Designing a minibinder against the flagellar protein FliS

The binder covers a surface of Eubacteriales FliS where several helices present nonpolar side chains, bordered by charged residues and an extended loop.

Target sequence: MDKKVLQEFATRVTQANPSELVVVIYEAAIASMKEGKKALCDQKIEEARKELERARGMLDELMRSLDMQYSISHYLRQLYIFAYRELCQSVALRQPERVDHAMDILEQLLPSFKEVAKQDDREAVMQNVQSIYAGLTYGPPGSLNETTAMGNGTNRGFEA

Starting binder, 66 residues: QSDDNRMVLREYVDDDGNDVVEFVIYSPDGRVVSIYRTYDDDDDDPERARIRRTIVRVLRLLVDDD

Here is the predicted structure of the unmutated complex.
Amino acid sequence: MDKKVLQEFATRVTQANPSELVVVIYEAAIASMKEGKKALCDQKIEEARKELERARGMLDELMRSLDMQYSISHYLRQLYIFAYRELCQSVALRQPERVDHAMDILEQLLPSFKEVAKQDDREAVMQNVQSIYAGLTYGPPGSLNETTAMGNGTNRGFEA
Amino acid sequence: QSDDNRMVLREYVDDDGNDVVEFVIYSPDGRVVSIYRTYDDDDDDPERARIRRTIVRVLRLLVDDD
Repeated sequence: MDKKVLQEFATRVTQANPSELVVVIYEAAIASMKEGKKALCDQKIEEARKELERARGMLDELMRSLDMQYSISHYLRQLYIFAYRELCQSVALRQPERVDHAMDILEQLLPSFKEVAKQDDREAVMQNVQSIYAGLTYGPPGSLNETTAMGNGTNRGFEA
Repeated sequence: QSDDNRMVLREYVDDDGNDVVEFVIYSPDGRVVSIYRTYDDDDDDPERARIRRTIVRVLRLLVDDD
């Protein structure tokens, strides 16, 4: 998938309240399924496997988010398990049409979750802290987690 | 090193003992485009803690495929 598209999804995740997060997960999963299907059709198996692994990871998060006290959650879990299996089989059997089966499930459910998100006015879970780092030419201590050195602007000294 | 922005997900424990998660986007020239933070202090809100863990795992799926 295009790095810019992944960045846009990640930005939406960081800005999401709980209901909006579900919508972003759905849309990221669908986008990954579209890319995975295209790669299968083009016989780019390694690319397809990467995209469909991301889609399955999104399905895992949807399953983890279910509150099993509600009867609808048991139905949703069965749908997510079916979608997950279809994605596995699409790669194993080189059958792009199985991706459609998974994608159709999420596309049918997505409008309902979008409607729920429109009614949710809760605040975002993550906080934007850019004002703390305003004026920097390099990142916060996050530069410690990168494999490449930052440029010459290390005068902040907030390594720790 | 590409023309693209870089996404970095960082997890650490701060000086006060809080588990911190930061998500940073850098421009190709190394400037910070955006920074988002959340942390698990010792509060008693298990729903918020679950959602934060979901966010971290989703961000990993979006970052690690590079």

The binder's helix lies against target residues including Ala10, Val13, Leu21 and Met58, while its third strand forms backbone hydrogen bonds with the target loop at Gln127 and Val129. All structures and binding effects described here are inferred by computation, not observed in experiments. Each candidate is made from the template, the best design so far, and compared with it.

1. Q: Binder loop residue Asp4 rests against target Lys3. What does D4A do? A: Predicted affinity is about the same, and the template stays. Ala4 makes no lasting contact, and the binder shifts so that its Val32 meets target Thr137. The acidic side chain appears dispensable.

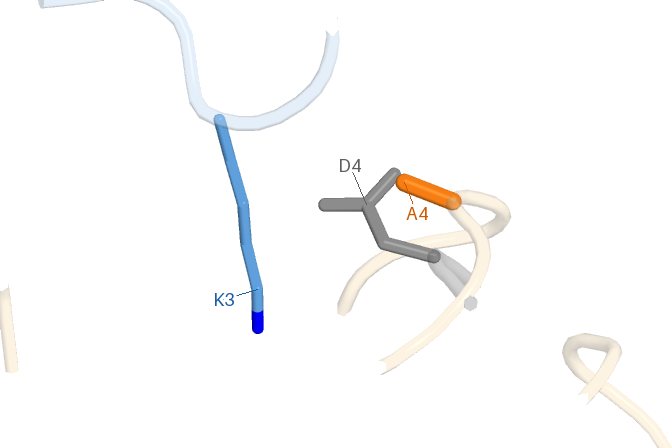
D4A beside target Lys3, with the old side chain in gray, the new one in orange and target residues in blue. In every panel, a dashed line is a polar contact in that particular model; the text follows the consensus of the predictions, so the two can differ.

2. Q: Binder Glu11, in the first strand, grazes target Asn145, and binder loop residue Asp65 grazes target Lys50. How does E11D with D65S fare? A: It scores level with the template and is set aside. Asp11 has no regular partner, while Ser65 hydrogen bonds to target Arg54, with no evident net benefit.

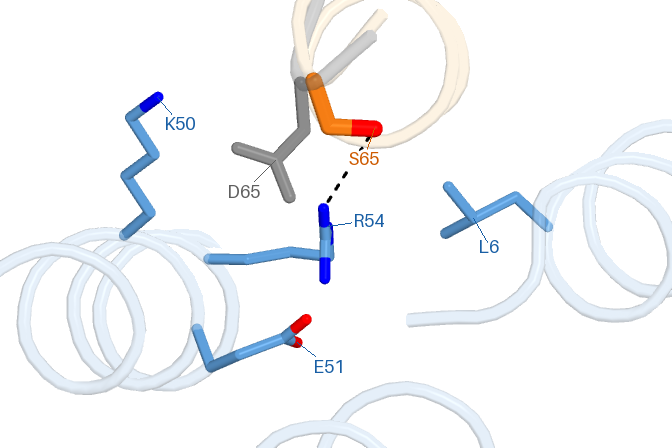
D65S with target Leu6, Lys50, Glu51 and Arg54.

3. Q: Arg6, in the binder's first strand, has no consistent contact with the target. What follows from R6N? A: By the model, binding is about as likely as before, so Arg6 stays. Asn6 brushes target Lys3. Elsewhere, binder Asp4 nears the like-charged target Asp2 and binder Ile51 leaves target Val125, apparently at little cost.

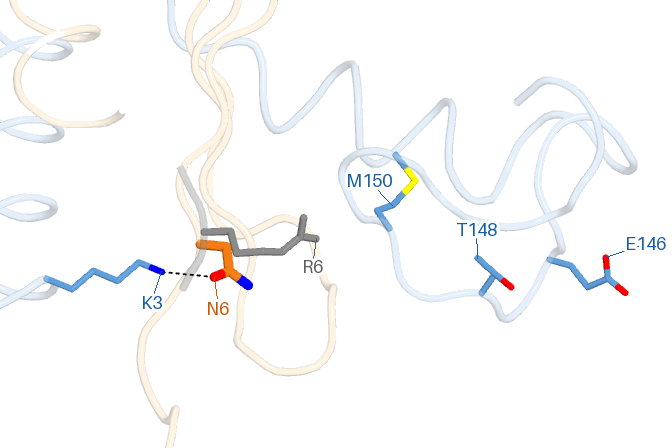
R6N with target Lys3, Glu146, Thr148 and Met150.

4. Q: Binder helix residue Leu59 sits against target Ala10, Val13 and Thr14, while binder Glu11 skims target Asn145. What happens with E11L and L59T? A: The candidate is expected to be a weaker binder and is dropped. Leu11 finds no stable partner, Thr59 only just reaches Val13, and binder Tyr36 loses its hydrogen bond to target Gln15. Short, polar threonine probably covers this patch poorly, although neither substitution is tested alone.

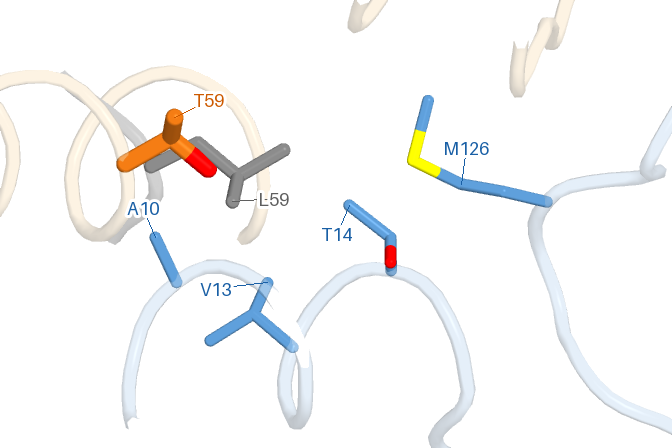
L59T with target Ala10, Val13, Thr14 and Met126.

5. Q: Binder helix residue Arg57 forms a salt bridge with target Glu61 but lies near the positive target Arg64. What does R57H do? A: Predicted affinity hardly moves, and the template stands. His57 lies against Glu61 and hydrogen bonds to it. Relief from charge repulsion may offset the lost salt bridge.

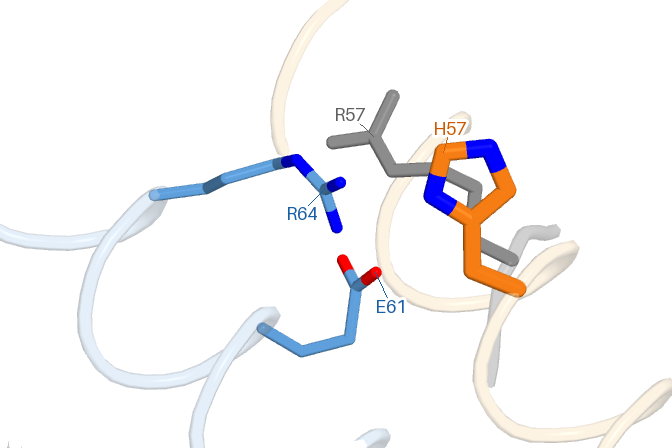
R57H with target Glu61 and Arg64.

6. Q: In the binder's second strand, Glu22 lightly contacts target Tyr133 and Ile25 leans on target Gln7. How does E22W with I25Y compare? A: It scores below the template and is discarded. Trp22 covers target Val129 and Tyr133, and Tyr25 keeps Gln7. Binder Met7 and Tyr39 gain target Ala10 and Gln127 respectively, while binder Thr38 loses target Met126. The added bulk may disturb the sheet's fit, but the contacts do not clearly explain the result.

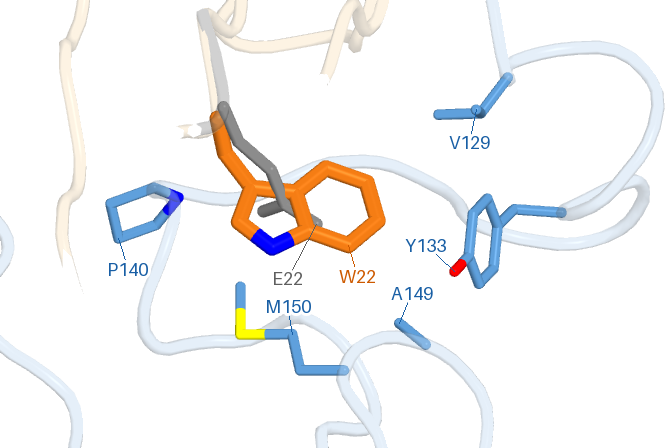
E22W with target Val129, Tyr133, Pro140, Ala149 and Met150.

7. Q: Arg10, in the binder's first strand, just reaches target Leu144 and Asn145. What is the effect of R10I? A: The candidate is expected to bind about equally well and is not kept. Ile10 makes no persistent contact, suggesting that those faint contacts contribute little.

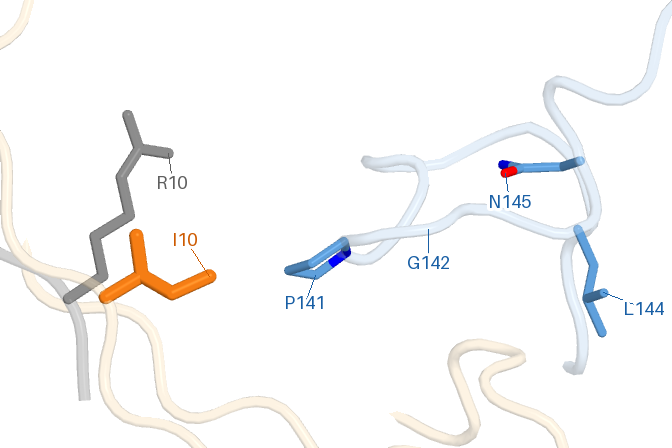
R10I with target Pro141, Gly142, Leu144 and Asn145.

8. Q: Binder helix residue Leu62 contacts target Phe9, Ala10 and Met58. What does L62F do? A: Predicted affinity increases, and this candidate becomes the template. Phe62 keeps those neighbours and adds target Leu6, Ala28 and Arg54, though binder Ile51 slips off target Val125. The larger ring probably fills this mostly nonpolar space among the helices more completely.

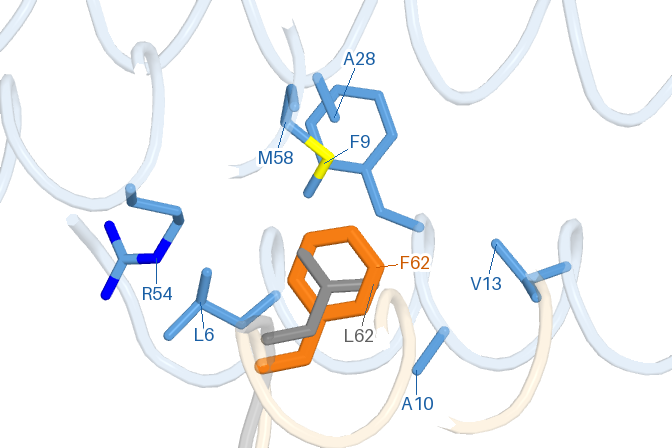
L62F with target Leu6, Phe9, Ala10, Val13, Ala28, Arg54 and Met58.

9. Q: Phe23, in the binder's second strand, lies over target Ala10 and Thr14. How does F23Y fare? A: By the model, it is less likely to bind, so Phe23 stays. Tyr23 touches the same residues, while binder Asp4 parts from target Lys3. The added hydroxyl may be costly to bury without a hydrogen bond partner.

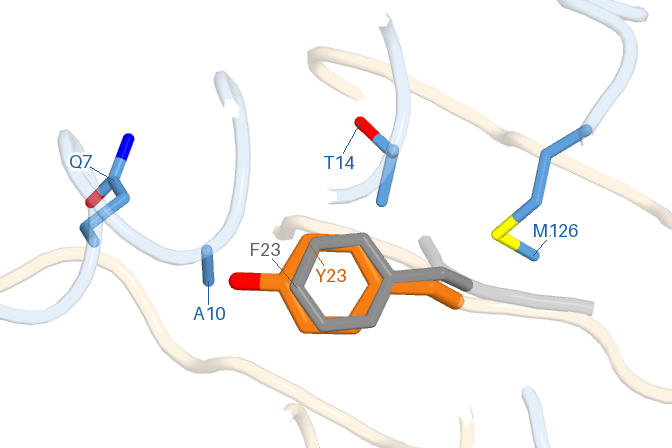
F23Y with target Gln7, Ala10, Thr14 and Met126.

10. Q: What happens when F23L replaces that same ring over target Ala10 and Thr14? A: Predicted affinity decreases, and the template is unchanged. Leu23 retains both neighbours, but binder Asp4 and Asn5 lose target Lys3 and Gln7 respectively, while binder Met7 gains Ala10. Together with F23Y, this suggests a preference for a side chain that is both flat and wholly nonpolar.

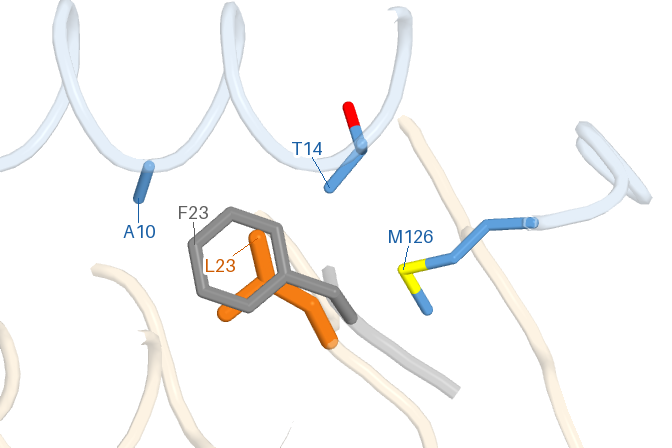
F23L with target Ala10, Thr14 and Met126.

11. Q: Ile35, in the binder's third strand, touches target Val129 and Tyr133, and binder helix residue Ile55 meets target Val13, Leu21, Val125 and Met126. What do I35V and I55F do together? A: The candidate is expected to be a stronger binder and becomes the template. Val35 keeps its neighbours and the backbone bond to Val129, adding target Gln130. Phe55 extends its reach to target Ala16 and Pro18. Binder Ile51 regains Val125 and binder Val58 gains Leu21, while binder Tyr36 loses target Gln15. The ring plausibly fills space between the target's helices and loop, but neither substitution can be credited alone.

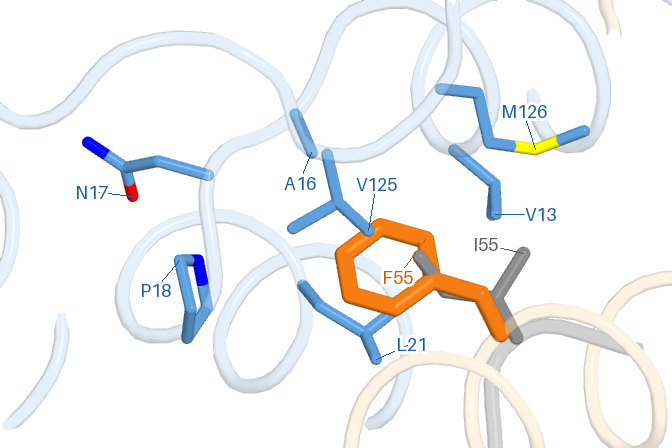
I55F with target Val13, Ala16, Asn17, Pro18, Leu21, Val125 and Met126.

12. Q: Asn18, in the binder's second strand, has no regular target partner. What does N18R change? A: The candidate scores alongside the template and is not adopted. Arg18 also makes no lasting contact, so its charge is probably too remote to matter.

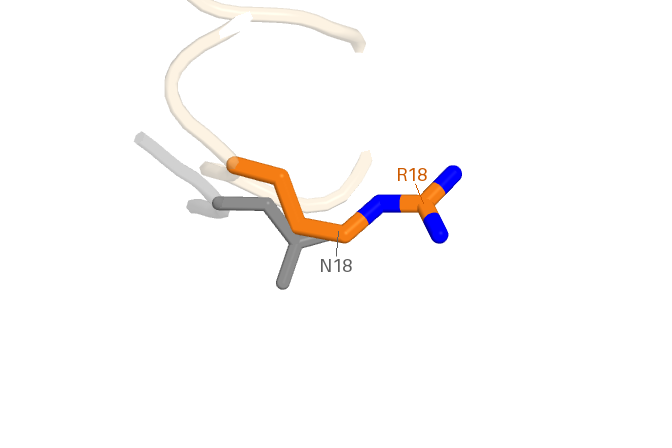
N18R, with no target residue near enough to be drawn.

13. Q: Tyr36, in the binder's third strand, contacts target Thr14, Met126, Gln127 and Asn128, hydrogen bonding to the last. How does Y36F compare? A: Predicted affinity holds about steady, and Tyr36 stays. Phe36 keeps the same neighbours without the hydrogen bond, suggesting that the ring matters more than the hydroxyl.

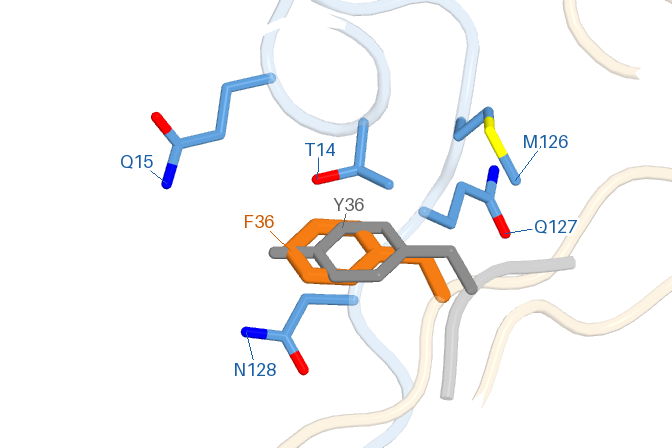
Y36F with target Thr14, Gln15, Met126, Gln127 and Asn128.

14. Q: Neither binder strand residue Asn18 nor the binder's terminal Asp66 consistently touches the target. What comes of N18R with D66N? A: The model finds binding about equally likely, and the template remains. Neither new side chain engages the target, which probably explains the indifference to charge.

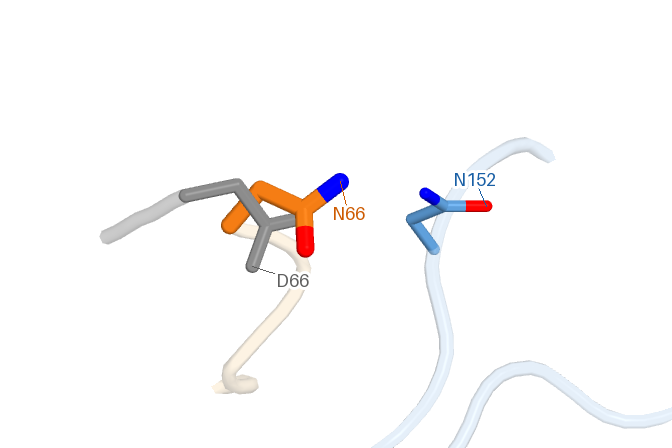
D66N with target Asn152.

15. Q: Thr38, in the binder's third strand, rests on target Met126, while binder loop residue Asp40 lacks a stable partner. What do T38V and D40S do? A: The pair scores on a par with the template and is not retained. Val38 still meets Met126, plausibly because valine resembles threonine in shape, and Ser40 stays free. Binder Arg10 gains target Phe158 as binder Leu59 loses target Thr14.

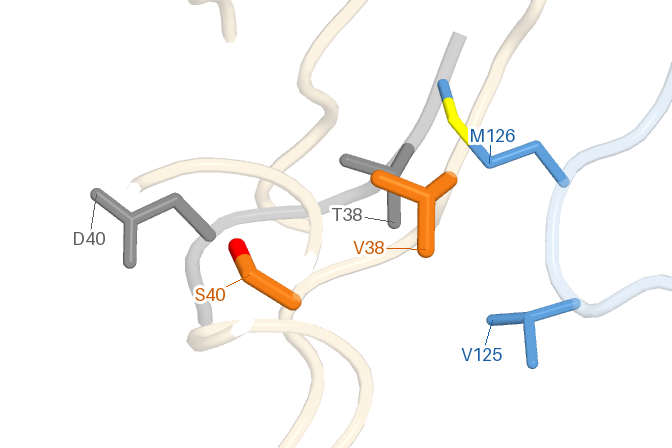
T38V and D40S with target Val125 and Met126.

16. Q: Glu22, in the binder's second strand, now hydrogen bonds to target Tyr133. What follows from E22L? A: Predicted affinity is essentially unchanged, so Glu22 stays. Leu22 lies against Tyr133, perhaps trading the hydrogen bond for a nonpolar contact of similar worth.

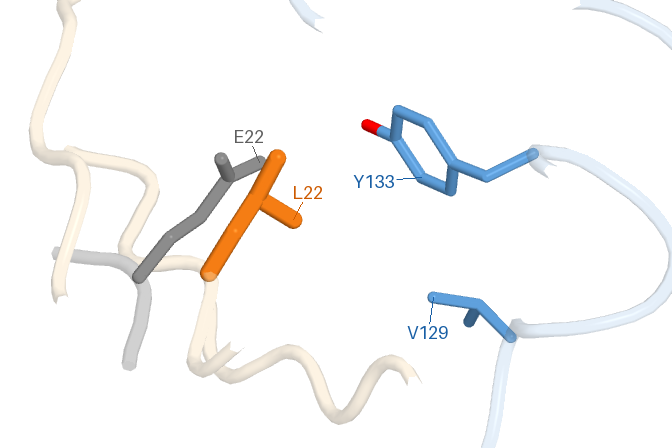
E22L with target Val129 and Tyr133.

The best design overall is candidate 11, which carries I35V, I55F and L62F. It is expected to be a stronger binder than the starting design, and its interface is predicted with confidence.

Final sequence: QSDDNRMVLREYVDDDGNDVVEFVIYSPDGRVVSVYRTYDDDDDDPERARIRRTFVRVLRLFVDDD

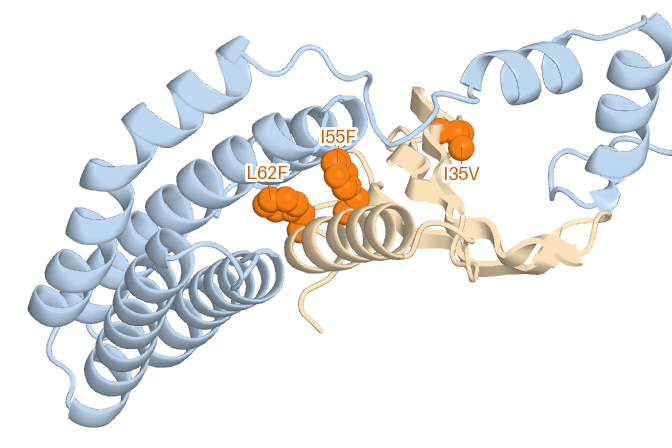
The final complex, with the target in pale blue, the binder in pale orange and side chains that differ from the start as orange spheres.

The predictions favor a binder helix with a large nonpolar face. Phenylalanine suits binder position 62, against target Phe9, Ala10, Ala28 and Met58. It also appears to suit position 55, against target Val13, Pro18, Leu21 and Met126, although that evidence is shared with binder Val35. Binder Ile51, Val58, Leu59 and Leu61 complete the face.

In the binder's sheet, the predictions favor phenylalanine at 23, tolerate either tyrosine or phenylalanine at 36, and retain backbone pairing from positions 35 and 37 to target Val129 and Gln127. They argue against tyrosine or leucine at 23, the bulky pair E22W and I25Y, and L59T, at least in company with E11L. The charge changes tried around the rim make little predicted difference, so close nonpolar fit at the centre appears to matter most for this target.